# Editing an antibody against a Bacteroidota ATPase

A methionine near the start of a helix, closely flanked in sequence by cysteines, marks this site on a Bacteroidota ATPase. The target shown may be only one domain of the protein.

Target sequence: MKFNFKKVTTLAIALFAISSIKAQSAEITDSVLVNGNCGMCKSAIEKSAKEAGASYASWDKKTKVLNLKFDPATTSQEQIEKKVAARGYDTQNFKATDEAYEKLSACCHYDRKSTIFEKQ

Starting antibody Fv: VH: QVQLVQSGAEVKKPGASVKVSCKASGYTFTDYVIHWVRQAPGQRLEWMGDISPDTGGTGYNQKFKGRVTITRDTSASTAYMELSSLRSEDTAVYYCARWDDTYIDSWGQGTLVTVSS VL: DIVMTQSPLSLPVTPGEPASISCRSRQSLLVSDGDSLLAWYLQKPGQSPQLLIYKASNRFSGVPDRFSGSGSGTDFTLKISRVEAEDVGVYYCFQSYDPPPTFGGGTKLEIK

Here is the predicted structure of the unmutated complex.
Amino acid sequence: MKFNFKKVTTLAIALFAISSIKAQSAEITDSVLVNGNCGMCKSAIEKSAKEAGASYASWDKKTKVLNLKFDPATTSQEQIEKKVAARGYDTQNFKATDEAYEKLSACCHYDRKSTIFEKQ
Amino acid sequence: QVQLVQSGAEVKKPGASVKVSCKASGYTFTDYVIHWVRQAPGQRLEWMGDISPDTGGTGYNQKFKGRVTITRDTSASTAYMELSSLRSEDTAVYYCARWDDTYIDSWGQGTLVTVSS
Amino acid sequence: DIVMTQSPLSLPVTPGEPASISCRSRQSLLVSDGDSLLAWYLQKPGQSPQLLIYKASNRFSGVPDRFSGSGSGTDFTLKISRVEAEDVGVYYCFQSYDPPPTFGGGTKLEIK
Repeated sequence: MKFNFKKVTTLAIALFAISSIKAQSAEITDSVLVNGNCGMCKSAIEKSAKEAGASYASWDKKTKVLNLKFDPATTSQEQIEKKVAARGYDTQNFKATDEAYEKLSACCHYDRKSTIFEKQ
Repeated sequence: QVQLVQSGAEVKKPGASVKVSCKASGYTFTDYVIHWVRQAPGQRLEWMGDISPDTGGTGYNQKFKGRVTITRDTSASTAYMELSSLRSEDTAVYYCARWDDTYIDSWGQGTLVTVSS
Repeated sequence: DIVMTQSPLSLPVTPGEPASISCRSRQSLLVSDGDSLLAWYLQKPGQSPQLLIYKASNRFSGVPDRFSGSGSGTDFTLKISRVEAEDVGVYYCFQSYDPPPTFGGGTKLEIK
């Protein structure tokens, strides 16, 4: 008497579906200060954040706030900030290298001695 | 009225340098980034670099690998672009241009630089 | 560098007829506020470039309303509703989304 192999396969598929649902619910909203000046800084900062895994990135040139959404299972605020800083933009927790900063176009040469990162 | 007036045409030999001036008037010179763009005969426009006249900070297209130097004199409301180690393929019209946040809104008249032996 | 591709390369037009010029970016030019960082320039024969359209669809001051821009992200179009003799020249699209800023290869508009 031979048993049907399909029952074992069905159980494995159900476990896969549960894992997928849990991963989708994990996105978080976050913000971090990022220095910059102009509309070309805005697009470069947002592009870098998305390359680092942000599903949403919006930088405001007046407030210097980068608003983020991301799945913490795939990336983090730290990984996003490091990517932005590698592009030449100082962030709240990570400074760009002098080399990366100097490669920016002139409109993106923000004041690196600014105190925008001081909190109240 | 915004004006960007460039220095006159130049003829140079390979290996020489050229320095093009761009005098701004009709606005506050230190408020706007100046871009330098060139156009070889029959070719597209090519960005060379820029300068913030307020800070003197510059950005360069890596294609030129240290051959281009952009400076300014704020008291004269004038920007300068110097291109060194000239080659025949540097024959082009060189433009200065005023930058407004995300676009160029005003151009100089252009300076023809001819490099020939 | 962001590659900008224009078509057609040459565009002969009868005066009074419409013209349409395409520009494609290899990467999206869209920022979070809904703007696309794409401009259109006209270089008339023997002249410096002049700005026509910024942020894909905004006519610059003094530009006739027969010029219009459309598109978002990667695909952009410049339209001239009725071509006039003074519209002859080379049209360039331009991105300022990611440095270095880059121009398209140009579209030469001619009267036939």

H: and L: mark the antibody's heavy and light chains, and target residues have no prefix. Numbering is sequential along each chain. Each candidate is made from, and compared with, the working design, the best so far. All structures and outcomes are computed, and no experiment confirms them.

## Candidate 1

CDR-L1 takes threonine in place of L:Ser32, which hydrogen-bonds to Lys42, Glu46 and Ser58, and phenylalanine in place of L:Asp33, which rests against Lys42. Is this an upgrade?

No, predicted binding falls sharply, and the antibody has no reliable placement. Either the added branch or the loss of an acid beside a lysine could be responsible.

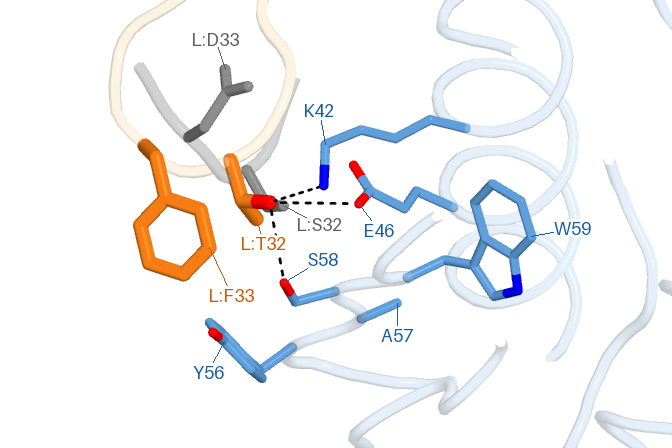
Threonine in place of L:Ser32 and phenylalanine in place of L:Asp33 near Lys42, Glu46 and Ser58, with old side chains gray, new ones orange and target residues blue. The close-ups each come from a single predicted structure, whose polar contacts are dashed; the description keeps to bonds found in a majority of the models.

## Candidate 2

The edits are isoleucine in place of H:Thr58, a CDR-H2 residue grazing His109 and its neighbours, and tryptophan in place of L:Pro99, which meets Met40 from CDR-L3. Is binding unchanged?

No, predicted binding rises, and this becomes the working design. The tryptophan lies against Met40 and Ser105, its backbone bonding to Arg87, while the isoleucine's backbone bonds to His109. H:Asp50 gains a hydrogen bond to Ser105, and L:Pro101 reaches Met40. Covering the greasy methionine plausibly helps, though the edits share the credit.

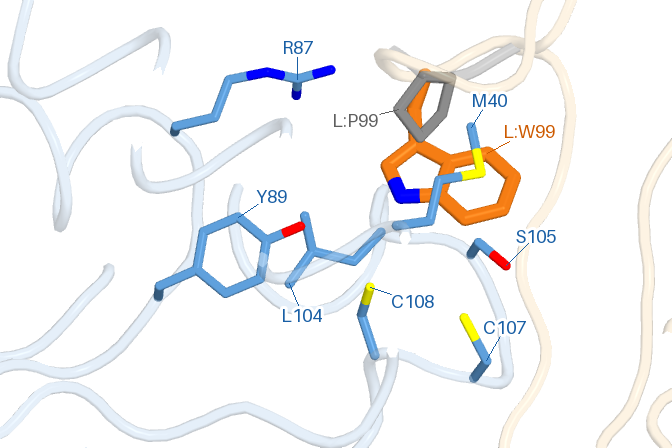
Tryptophan in place of L:Pro99, with Met40, Arg87 and Ser105.

## Candidate 3

This candidate has aspartate in place of H:Gly59, which brushes Leu104, Ser105 and Ala106, and glycine in place of L:Asp33, next to Lys42. Better, worse or a tie?

Far worse in the prediction, with no trustworthy docking. A new charge may fit poorly against that stretch, or CDR-L1 may miss its aspartate.

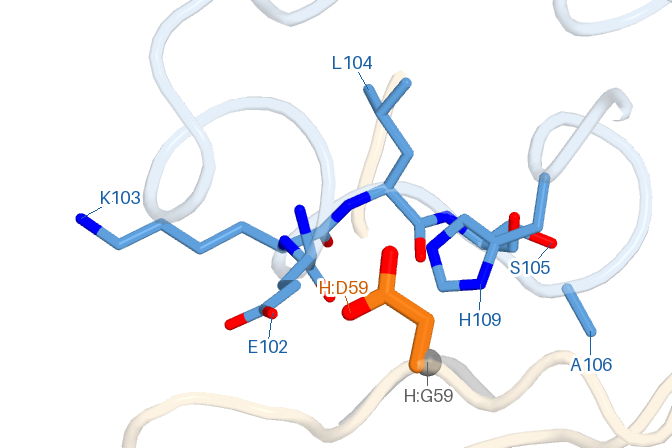
Aspartate in place of H:Gly59, laid onto the earlier pose beside Leu104, Ser105 and Ala106.

## Candidate 4

In CDR-H3, H:Asp101 forms a salt bridge with Lys61 and a hydrogen bond to the Gly39 backbone. What would happen with leucine in place of H:Asp101?

Binding would probably weaken greatly, and the modelled complex becomes uncertain. Leucine has roughly aspartate's shape but can make neither bond, so the polar chemistry appears essential.

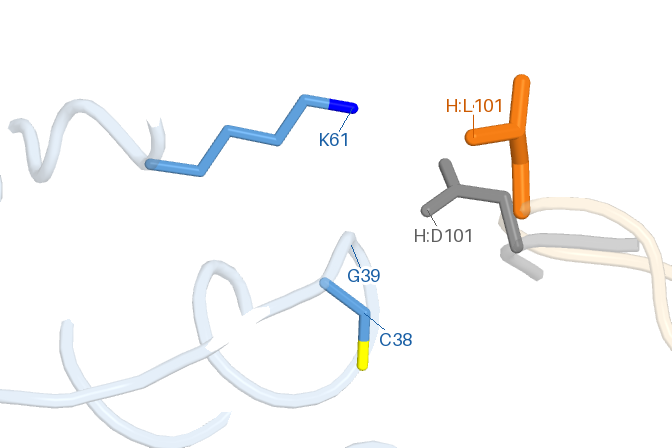
Leucine in place of H:Asp101, with Cys38, Gly39 and Lys61.

## Candidate 5

The edits are methionine in place of H:Gly59, at the edge of Leu104 to Ala106, and glutamine in place of L:Tyr97, which lies along Ser43 and Lys47 in CDR-L3. Are they an upgrade?

No, they are a steep predicted downgrade. Methionine reaches Ser105, and glutamine keeps a backbone bond to Ser43 and adds another bond, but loses the tyrosine's packing. The H:Asp50–Ser105, L:Trp99–Arg87 and L:Pro101–Met40 contacts also go. Crowding at H:59 or loss of the ring could explain it.

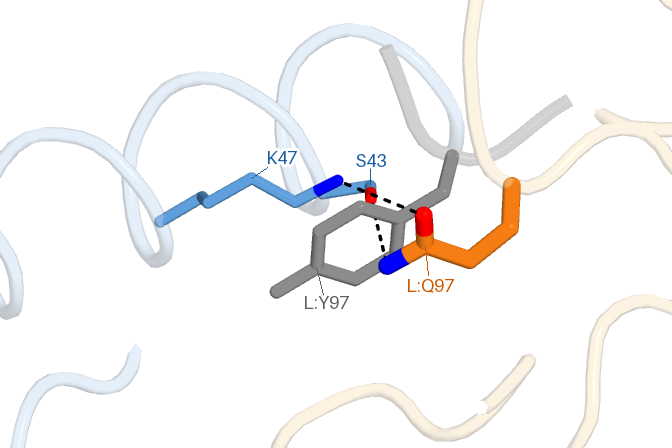
Glutamine in place of L:Tyr97, with Ser43 and Lys47.

## Candidate 6

H:Asp50 in CDR-H2 nestles against Ser105 and the Ala106 backbone, hydrogen-bonding to both. Does tryptophan in place of H:Asp50 leave binding unchanged?

No, predicted binding plunges, and no convincing arrangement emerges. The large ring probably cannot fit, and it lacks the oxygens that accepted those bonds.

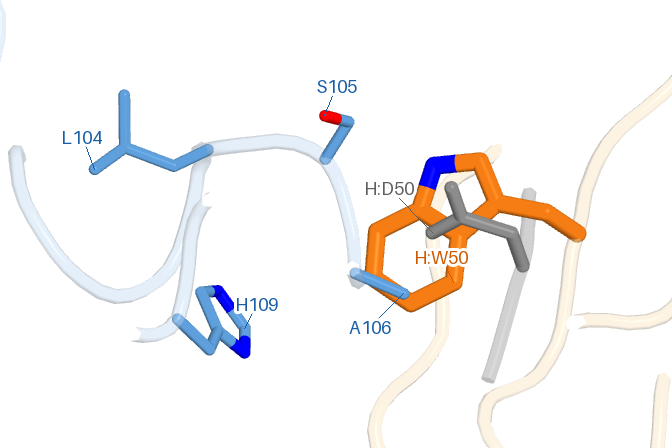
Tryptophan in place of H:Asp50, with Ser105, Ala106 and His109.

## Candidate 7

Asparagine in place of H:Thr55, which skims His109, accompanies threonine in place of L:Ser32, the partner of Lys42, Glu46 and Ser58. Is the result better, worse or level?

Much worse, as computed. Asparagine stays peripheral. Threonine keeps the side-chain bonds but loses the backbone bond to Glu46, while H:Asp50's bond to Ser105 and L:Pro101's contact with Met40 disappear. Since candidate 1 shares this threonine, its extra methyl is suspect, though not isolated.

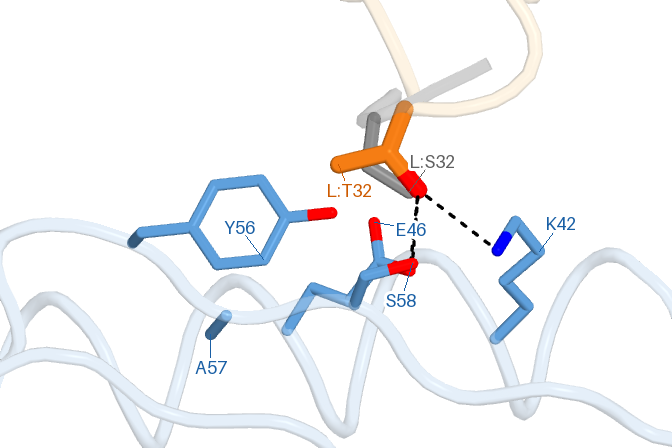
Threonine in place of L:Ser32, with Lys42, Glu46 and Ser58.

## Candidate 8

Suppose CDR-L3 takes methionine in place of both L:Ser96, which just reaches Met40 and Ser43, and L:Tyr97, which covers Ser43 and Lys47. What happens?

Binding would probably weaken. L:Met96 presses against Met40 and L:Met97 keeps the tyrosine's contacts, but L:Val31 loses Lys42. The added bulk may nudge the neighbouring CDR-L1.

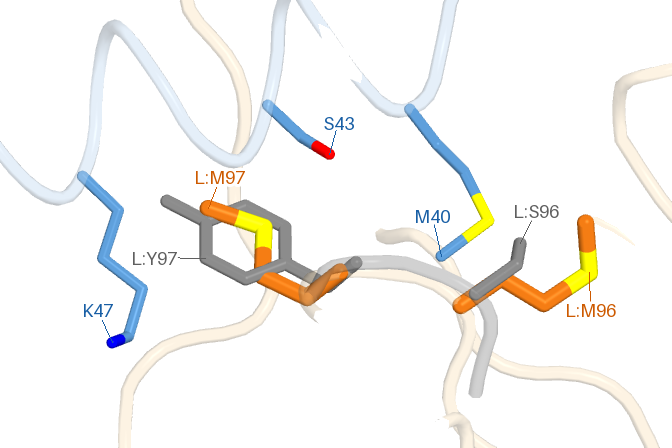
Methionine in place of L:Ser96 and L:Tyr97, with Met40, Ser43 and Lys47.

## Candidate 9

L:Asp98 in CDR-L3 leans on Lys47 and forms salt bridges with it and Arg87. Is glutamate in place of L:Asp98 an upgrade?

Yes, it is a predicted upgrade and joins the working design. Only the Lys47 bridge remains, and the L:Trp99–Arg87 and L:Pro101–Met40 contacts vanish. The contacts do not explain the gain, although a longer acid might reach Lys47 with less strain.

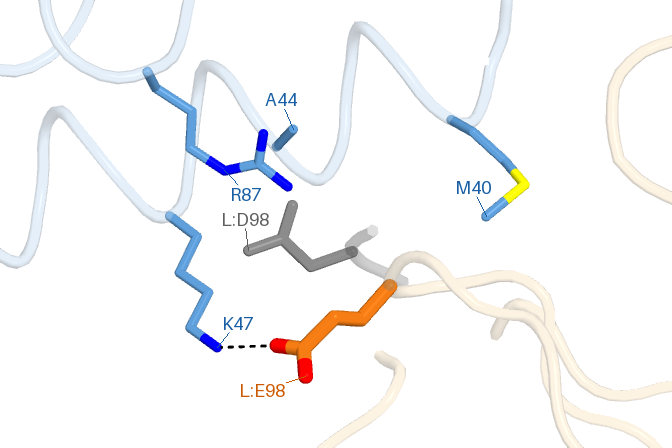
Glutamate in place of L:Asp98, with Lys47 and Arg87.

## Candidate 10

CDR-H2 takes glutamate in place of H:Asp50, now bonded only to the Ala106 backbone, and phenylalanine in place of H:Gly57, which grazes Ala106 and His109. Does binding stay put?

Yes, predicted binding is about the same, so neither edit is kept. Glutamate preserves the bond, and the ring spreads over Ser105, Ala106 and His109 with no evident net benefit.

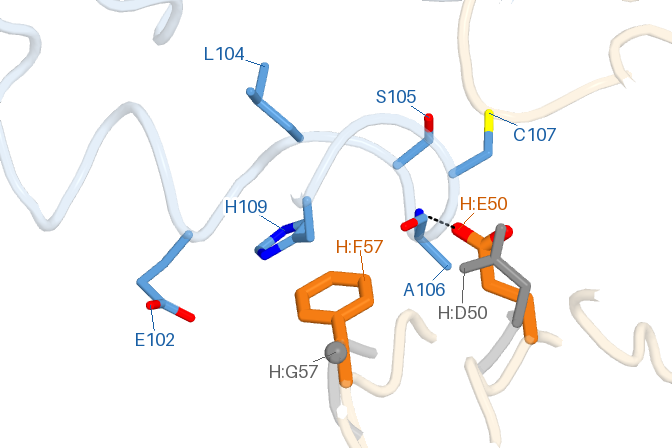
Glutamate in place of H:Asp50 and phenylalanine in place of H:Gly57, with Ser105, Ala106 and His109.

## Candidate 11

L:Tyr97 now sits against Ser43 and bonds to it through the backbone. Is phenylalanine in place of L:Tyr97 better, worse or a tie?

A predicted tie, so tyrosine stays. Both contacts survive, suggesting that the hydroxyl contributes little.

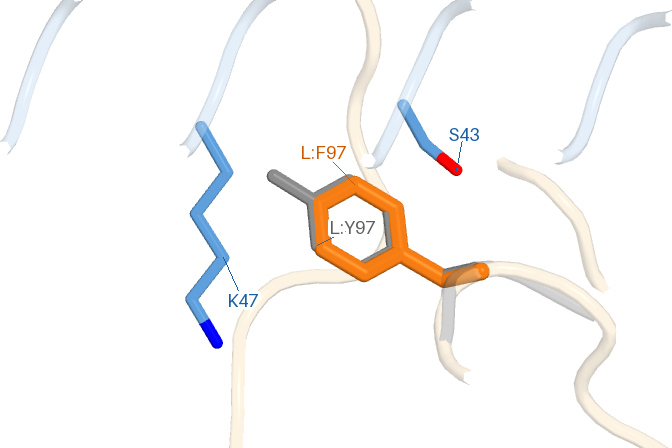
Phenylalanine in place of L:Tyr97, with Ser43 and Lys47.

## Candidate 12

Suppose threonine goes in place of both H:Ile58, now only brushing His109 and its neighbours, and L:Trp99, which covers Met40, Ser105 and Cys107 and hydrogen-bonds to Ser105. What follows?

Binding is expected to weaken. L:Thr99 hardly reaches Met40 or Ser105, though H:Asp50 settles against Ser105. H:Thr58 makes the backbone bond to His109, so that bond does not need isoleucine. Losing the broad ring is the likelier cause, but neither edit is tested alone.

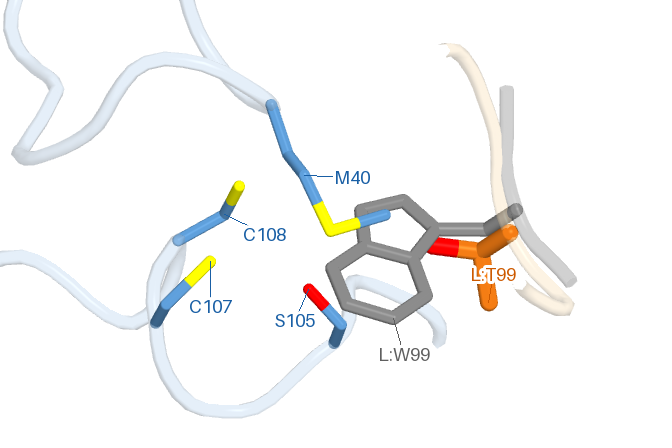
Threonine in place of L:Trp99, with Met40, Ser105 and Cys107.

## Candidate 13

The edits are alanine in place of L:Ser32, bonded to Lys42, Glu46 and Ser58, and isoleucine in place of L:Leu37, a CDR-L1 residue skirting Gly39 and Ser43. Is this an upgrade?

No, it is a predicted downgrade. Alanine keeps the backbone bond to Glu46 and still meets Ser58, but the side-chain bonds are gone, and L:Asp33 slips off Lys42. Isoleucine only grazes Ser43. The missing hydroxyl is the probable cost.

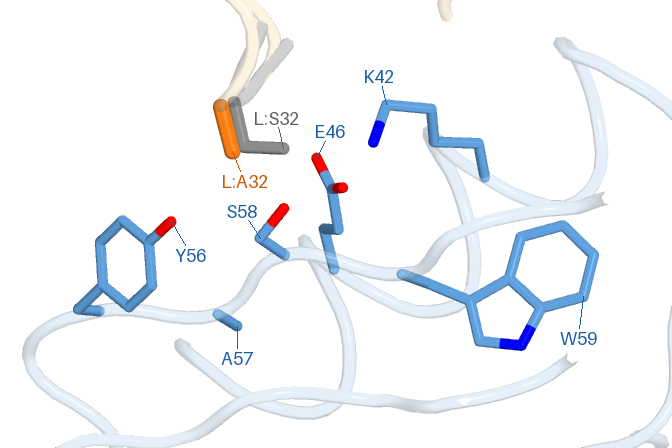
Alanine in place of L:Ser32, with Lys42, Glu46 and Ser58.

## Candidate 14

H:Thr102 in CDR-H3 rests on Gly39. Does tyrosine in place of H:Thr102 leave binding unchanged?

No, modelled binding goes down. Tyrosine meets the same glycine and gains no partner. The contacts offer no clear cause, though a large ring may sit awkwardly against exposed backbone.

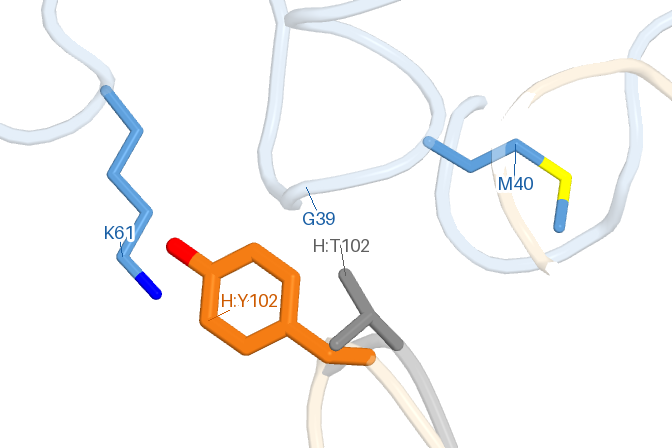
Tyrosine in place of H:Thr102, with Gly39, Met40 and Lys61.

## Candidate 15

This time glutamate in place of H:Asp50, the partner of the Ala106 backbone, comes alone. Better, worse or even?

About even in the prediction, and aspartate stays. Glutamate keeps the bond and adds contact with Ser105, while H:Ser52 reaches Ala106. Either acid apparently serves, whereas tryptophan does not.

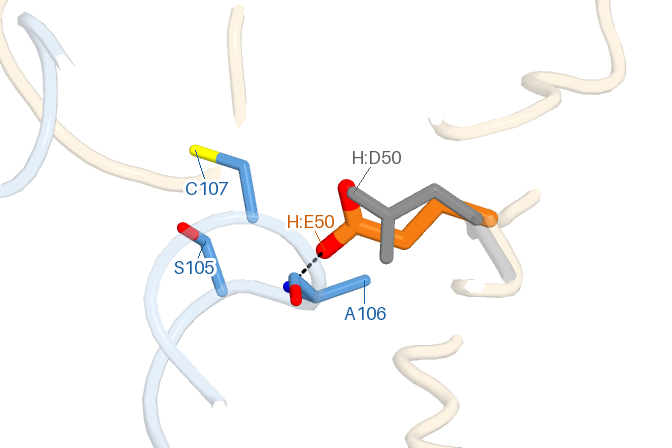
Glutamate in place of H:Asp50, with Ser105, Ala106 and Cys107.

## Candidate 16

Consider asparagine in place of H:Asp101, which holds Gly39 and Lys61, together with glutamate in place of L:Asp33, beside Lys42. What would happen?

Binding would likely weaken drastically, and no dependable complex is found. Asparagine can hydrogen-bond but cannot form a salt bridge. Together with candidate 4, this suggests that the charge matters, although the L:33 edit may contribute.

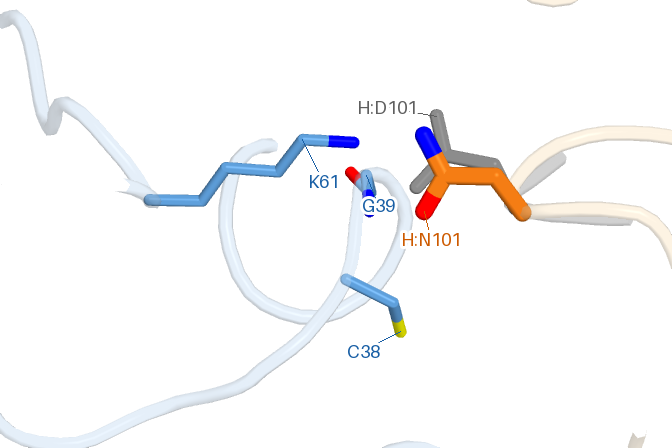
Asparagine in place of H:Asp101, laid onto the earlier pose beside Cys38, Gly39 and Lys61.

## Candidate 17

The edits are phenylalanine in place of H:Gly57, lightly touching Ala106 and His109, and glycine in place of L:Ser96, which now lies against Met40. Are they an upgrade?

Yes, predicted binding improves, and both are kept. The ring meets His109, glycine leaves Met40 more room, and H:Trp99 in CDR-H3 gains contact with Cys107. Phenylalanine brings no gain in candidate 10, so glycine may help the loops settle, but it is never tried alone.

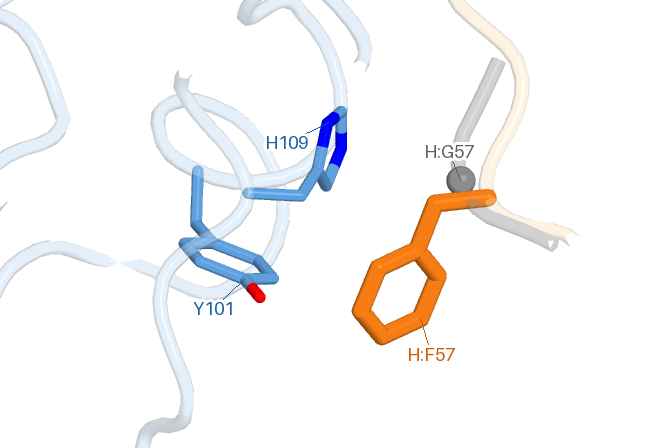
Phenylalanine in place of H:Gly57, with Tyr101 and His109.

## What this target wants

Candidate 17 is the best design overall, carrying H:Phe57, H:Ile58, L:Gly96, L:Glu98 and L:Trp99. Its modelled interface is confident, and its predicted binding is far better than the starting antibody's.

Final sequence: VH: QVQLVQSGAEVKKPGASVKVSCKASGYTFTDYVIHWVRQAPGQRLEWMGDISPDTGFIGYNQKFKGRVTITRDTSASTAYMELSSLRSEDTAVYYCARWDDTYIDSWGQGTLVTVSS VL: DIVMTQSPLSLPVTPGEPASISCRSRQSLLVSDGDSLLAWYLQKPGQSPQLLIYKASNRFSGVPDRFSGSGSGTDFTLKISRVEAEDVGVYYCFQGYEWPPTFGGGTKLEIK

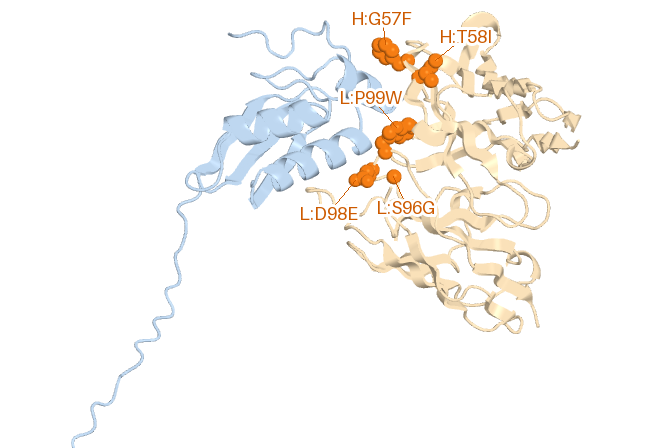
The whole final complex, with the target pale blue, the antibody pale orange and side chains that differ from the start as orange spheres.

The predictions favor acids at H:101 for Lys61 and the Gly39 backbone, at H:50 for the Ala106 backbone, and at L:98 for Lys47, where glutamate beats aspartate. Serine suits L:32, among Lys42, Glu46 and Ser58.

Around Met40, they favor broad nonpolar cover from L:Trp99 and the untested H:Trp99, with little bulk at L:96. Either tyrosine or phenylalanine suits L:97 against Ser43, and H:57 accommodates a ring beside His109. Support for L:Ser32, L:Gly96, L:Trp99 and H:Phe57 comes only from paired edits.

They disfavor removing the H:101 charge or putting large rings at H:50 or H:102. Every candidate altering L:Asp33 or H:Gly59 fares far worse in the predictions, always alongside another edit, so both are prudently left alone. Extra contacts alone are a poor guide to predicted binding at this site.